# Side-chain replacements in a minibinder against UPF0102 protein E4H42_03400

The target was UPF0102 protein E4H42_03400, from Chromatiales.

Target sequence: MEYRRTGLVGQRAEQFAFGYLQKHGLRPIARNFHRRGGEIDLIMLDGECLTFIEVRYRASTAFGSASQTVDFHKQRKIIRTAALFVAQSRRYATHTMRFDIVAIEGSEELNVEWIKDAFRPNNSTL

Starting binder sequence: MEELIIKILELIKDIGEAVEKNPRSRPRFEFFVSTVIQVIYSYASSSSSSSDDEEEILEDLLEILEILENFYEEIKSQ

All structures and binding outcomes here were predicted from models of the complex, not measured.

## Trial 1: S42L

S42L changed the binder's second helix, where the serine had no assignable contacts because the starting design could not be reliably placed on the target. Predicted binding stayed about the same. Placement remained uncertain, and the starting design was kept.

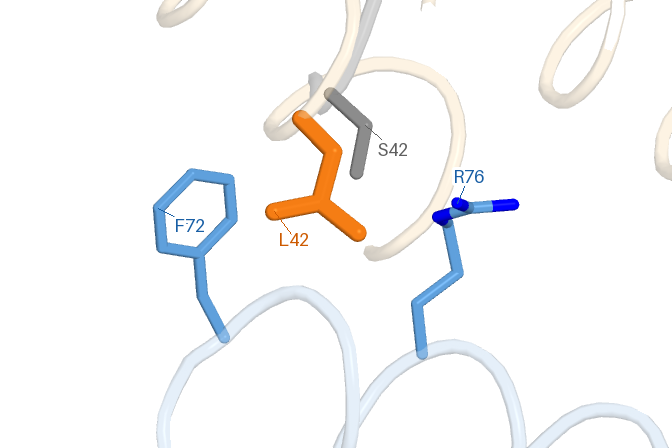
S42L with target F72 and R76; close-ups show the old side chain gray, the new one orange and target residues blue. Dashes in these pictures mark polar contacts in a single prediction; the text counts only contacts that most of the models share.

## Trial 2: R28Y+S34D+E56Q

R28Y and S34D altered the second helix and E56Q the third, all at positions without known partners. This variant scored below the starting design and was dropped. It too lacked a dependable placement, so contacts could not explain the decline.

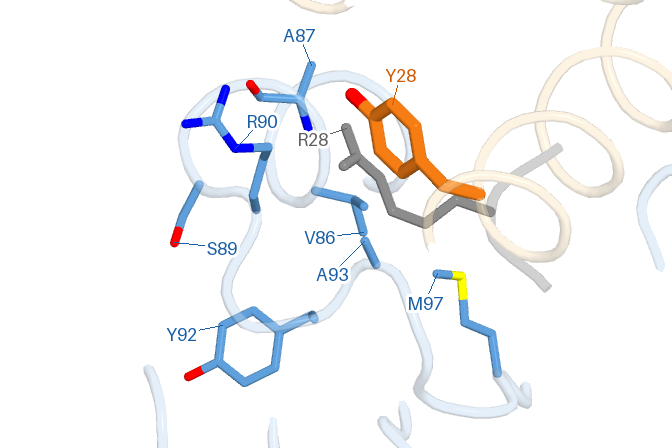
R28Y with target V86, A87, S89, R90, Y92, A93 and M97.

## Trial 3: P27R+S34G+E63D

P27R and S34G fell in the second helix and E63D in the third, again with no established contacts. The modelled interaction got stronger, making this the best design so far.

The binder now had a defined position: R27 lay against target T96, G34 grazed target P121 and N122, and D63 formed a salt bridge with target R80. No single replacement could be credited.

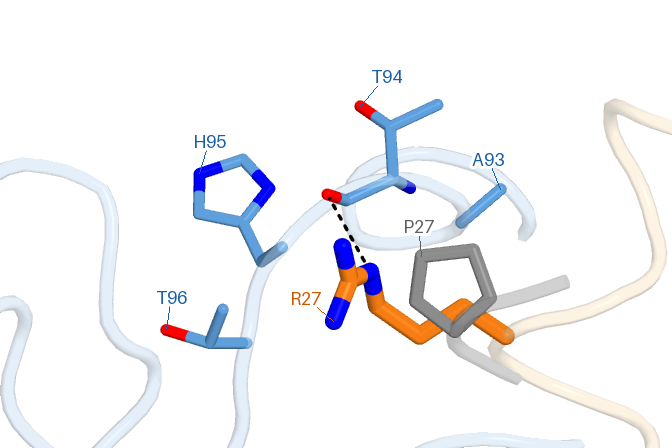
P27R with target A93, T94, H95 and T96.

## Trial 4: I37N

I37N replaced a second-helix isoleucine resting against target N122. The variant was predicted to bind far more tightly, and N37 was carried forward.

The asparagine kept that contact. Elsewhere, binder D63 settled against target R80, while binder S42 lost a hydrogen bond to target R76. A polar amide may have suited the polar target loop better, though the contacts hardly explained so large a gain.

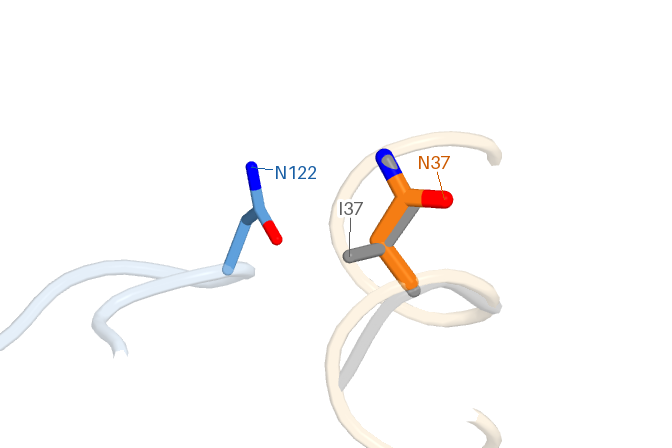
I37N with target N122.

## Trial 5: R28V

The binder's second-helix R28 leaned on target V86 and A93. R28V was predicted to boost binding and joined the best design so far.

The valine sat against A93, and their backbones formed a hydrogen bond. A compact side chain probably let the main chains approach, and it also removed positive charge facing an arginine-rich surface.

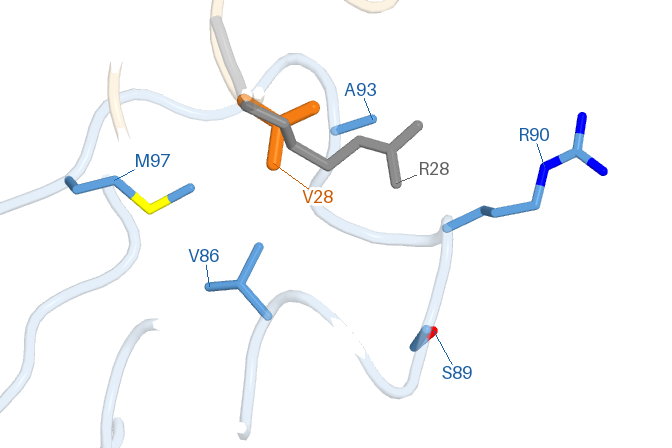
R28V with target V86, S89, R90, A93 and M97.

## Trial 6: I57D

I57D changed a third-helix isoleucine that only brushed target R76. The result was expected to be a weaker binder and was set aside.

D57 gained a salt bridge with R76, but binder D60 lost its close fit against target R80. The new charge may have crowded neighbouring acidic side chains, costing more than the bridge returned.

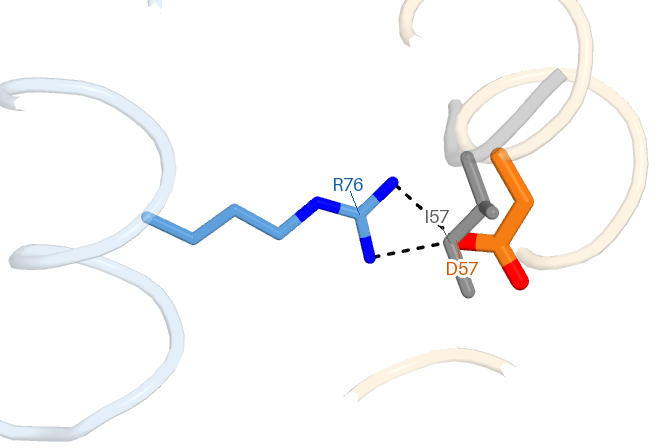
I57D with target R76.

## Trial 7: E74D

Binder E74, in the third helix, lay against target R90 and formed a salt bridge with it. E74D scored level with the best design so far and was not adopted. Aspartate preserved both interactions, suggesting that the flexible arginine accommodated either length of acid.

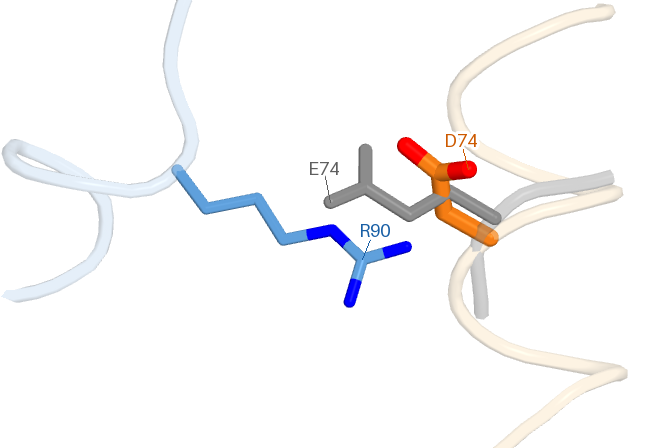
E74D with target R90.

## Trial 8: F32V

The binder's second-helix F32 covered A83, V86 and A87 on a target helix. With F32V, the modelled interaction got much weaker, so phenylalanine stayed.

The binder could no longer be placed reliably. Small alanines leave room for a broad ring, and valine was probably too short to cover this nonpolar patch.

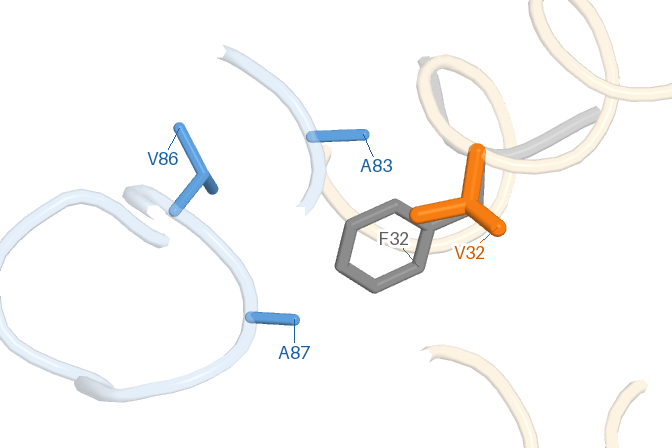
F32V with target A83, V86 and A87.

## Trial 9: D63S

Binder D63, in the third helix, nestled against target R36 and R80, forming salt bridges with both. D63S was predicted to diminish binding and was discarded. Serine merely skimmed those arginines and target L84, so the lost charge pairing was the likely cause.

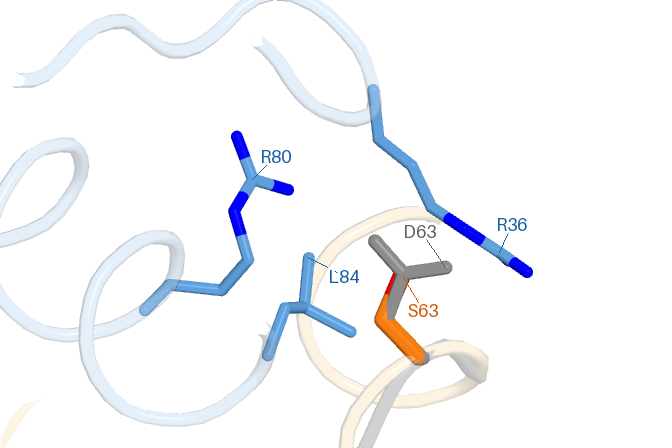
D63S with target R36, R80 and L84.

## Trial 10: Q78E

The binder's terminal Q78 made glancing contact with target R90. Q78E left predicted binding essentially unchanged and was not kept.

E78 formed a salt bridge with R90, but binder R24 also came close to that arginine. Repulsion may have offset the attraction, or a bridge from a mobile chain end may have been worth little.

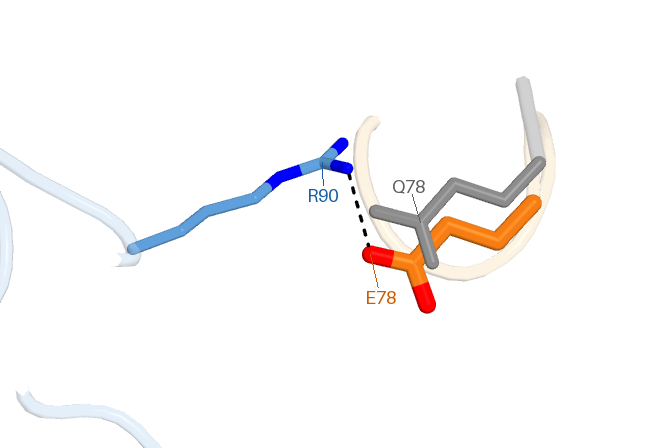
Q78E with target R90.

## Trial 11: Q38E+V39A+S42N

Q38E, V39A and S42N all altered the second helix. Binder Q38 had rested on target F72, R76 and I79, V39 had met R76, and S42 had lightly touched F72 and R76. The combination was predicted to bind far more weakly and was abandoned.

No trustworthy placement remained. Putting a charge beside nonpolar residues or trimming the valine could have hurt, but the effects were inseparable.

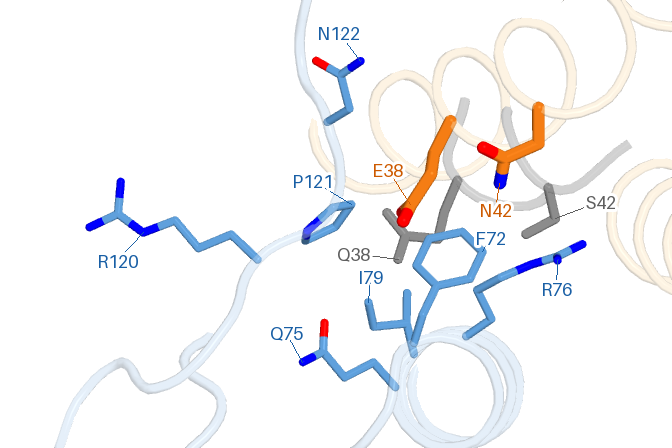
Q38E and S42N with target F72, Q75, R76, I79, R120, P121 and N122.

## Trial 12: Q38F

Q38F put an aromatic ring in place of the glutamine lying against target F72, R76 and I79. It was expected to be a stronger binder and became the best design so far.

F38 kept those partners and also reached target Q75 and P121. The ring probably filled this largely nonpolar space better than the amide had.

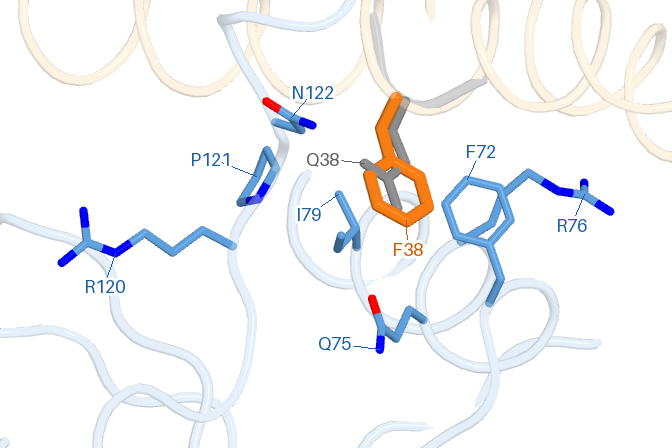
Q38F with target F72, Q75, R76, I79, R120, P121 and N122.

## Trial 13: F31L

The binder's second-helix F31 occupied a pocket lined by target A82, A83, V86, M97, F99 and P121. F31L scored below the best design so far and was not retained.

Leucine held only V86, M97 and F99. Binder V28 and T35 gained contacts with target V86 and R80, respectively, but V28 lost its backbone hydrogen bond and binder F32 left V86. Incomplete filling apparently shifted the helix.

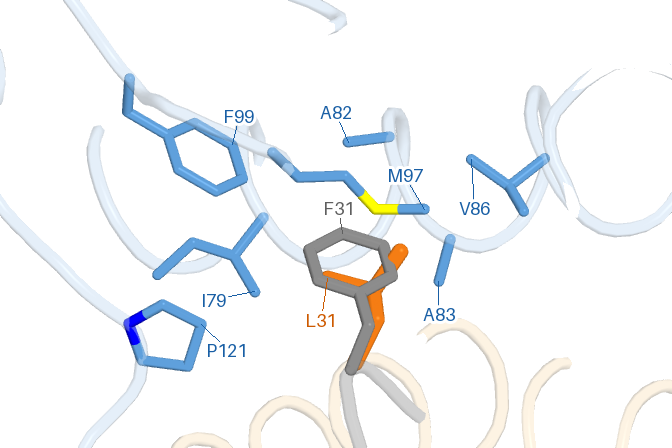
F31L with target I79, A82, A83, V86, M97, F99 and P121.

## Trial 14: F31W

F31W placed a larger ring in the pocket that phenylalanine had occupied. The variant was predicted to bind much more weakly, and F31 stayed.

Tryptophan met target A83, M97, F99 and P121 but missed A82 and V86. Binder V28 lost its backbone hydrogen bond, binder F32 its contact with V86, and binder D53 its salt bridge to target R76. The ring was probably too bulky to seat properly.

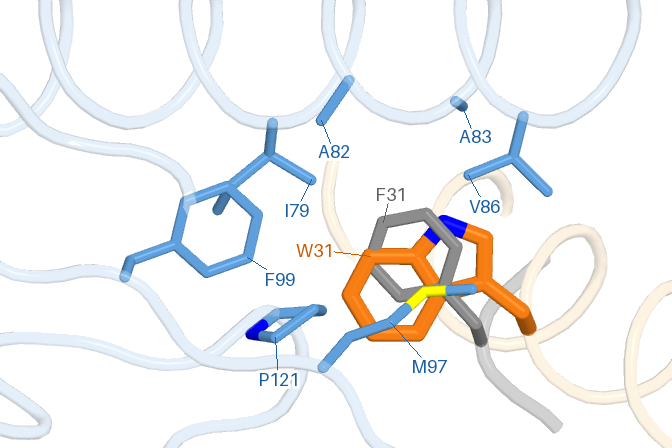
F31W with target I79, A82, A83, V86, M97, F99 and P121.

## Trial 15: F31M

F31M exchanged the same pocket-bound phenylalanine for a flexible chain. It was predicted to diminish binding sharply and was dropped.

Methionine reached only target A82, A83 and M97, although binder V28 picked up target V86. Together, the replacements at this position suggested that the pocket selected for shape as well as nonpolar character.

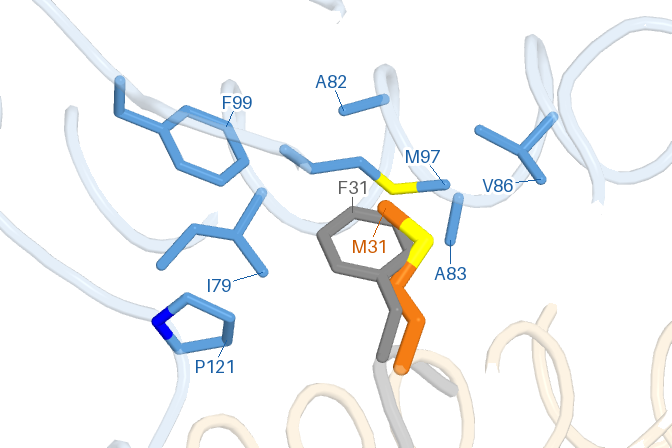
F31M with target I79, A82, A83, V86, M97, F99 and P121.

## Trial 16: T35V

Binder T35, in the second helix, sat against target I79 and A83. T35V made no appreciable difference to the modelled interaction, and threonine remained. The similarly shaped valine kept both contacts, implying that the hydroxyl mattered little.

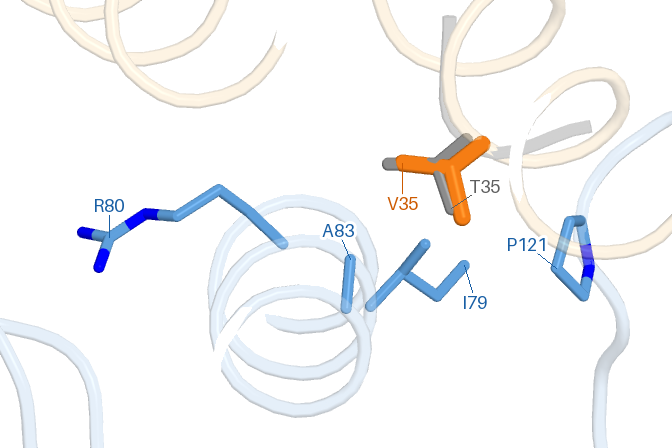
T35V with target I79, R80, A83 and P121.

## Trial 17: S42L+D53H+E59D

S42L in the second helix accompanied D53H and E59D in the third. Binder S42 had grazed target F72 and R76, D53 had formed a salt bridge with R76, and E59 had brushed target R36. The variant scored about even with the best design so far and was left aside.

L42 lay against target F72, H73 and R76, H53 traded the bridge for contact with H73, and D59 had no lasting partner. Binder F38 and Y41 lost F72, and binder T35 lost target A83. Gains and losses may have cancelled.

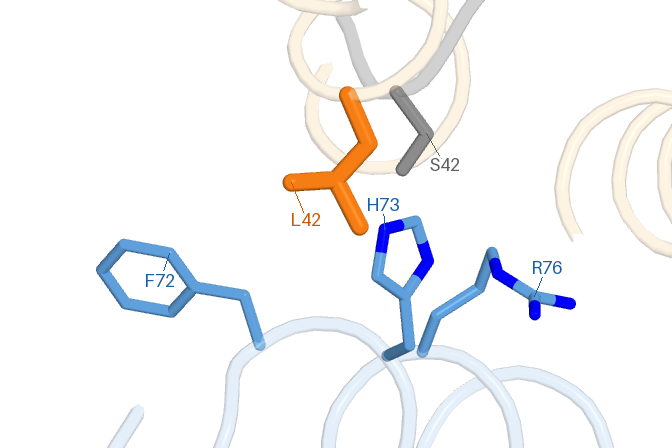
S42L with target F72, H73 and R76.

## Trial 18: F32Y+D53H+E59D

F32Y added a hydroxyl to the ring covering target A83, V86 and A87, while D53H and E59D again replaced the acids facing target R76 and R36. Predicted binding held roughly steady, and none was adopted.

Y32 kept A83 and V86, and H53 only skimmed target H73 and R76. D59 engaged R36 through close contact, a salt bridge and a hydrogen bond involving the backbone, while binder T35 lost A83. Tyrosine seemed tolerable, though D59 might have masked a cost.

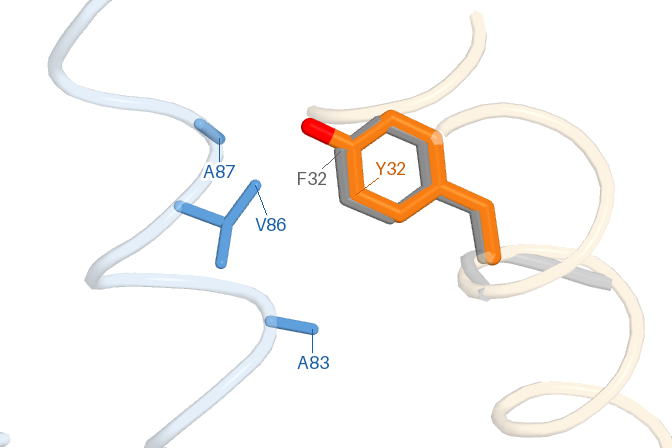
F32Y with target A83, V86 and A87.

## Trial 19: V39T

The binder's second-helix V39 rested against target R76. V39T was expected to bind about as well, and valine was kept. Threonine touched R76 only faintly, suggesting that close contact here contributed little.

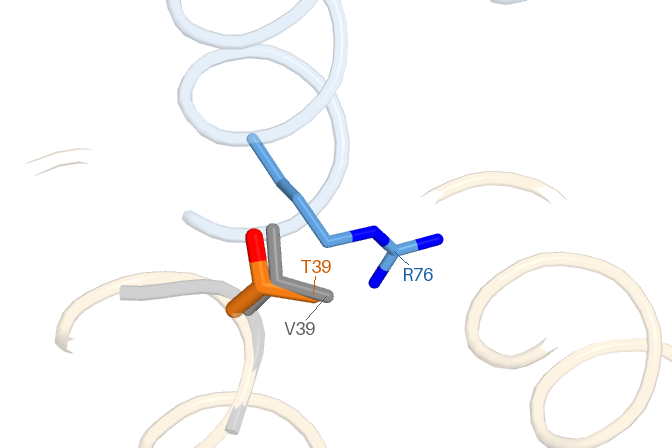
V39T with target R76.

## The final design

The best design overall came from trial 12 and carried P27R+R28V+S34G+I37N+Q38F+E63D. It had a confidently modelled interface and was predicted to bind far more tightly than the start.

Final binder sequence: MEELIIKILELIKDIGEAVEKNPRSRRVFEFFVGTVNFVIYSYASSSSSSSDDEEEILEDLLDILEILENFYEEIKSQ

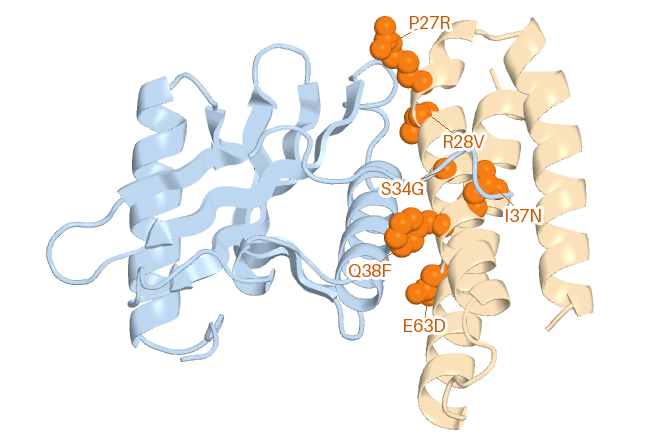
The final complex, with the target pale blue, the binder pale orange and side chains differing from the start as orange spheres.

## What the predictions favored

The predictions favored aromatic rings on the binder's second helix: phenylalanine at 31 in the pocket around target V86, M97 and F99, a ring at 32 over target A83 and V86, and phenylalanine at 38 between target F72, I79 and P121. Valine was preferred to arginine at 28, and asparagine to isoleucine at 37. Positions 35 and 39 accepted either threonine or valine.

On the third helix, the models paired acids with the target's basic residues. Binder D63 bridged target R36 and R80, and either acid at 74 served target R90. Binder D53, E56 and D60 gathered around target R76, although their individual contributions were not isolated.

The predictions disfavored leucine, methionine or tryptophan at 31, valine at 32 and loss of the charge at 63. Extra salt bridges offered no dependable gain: an acid at 78 made little difference, and one at 57 weakened predicted binding.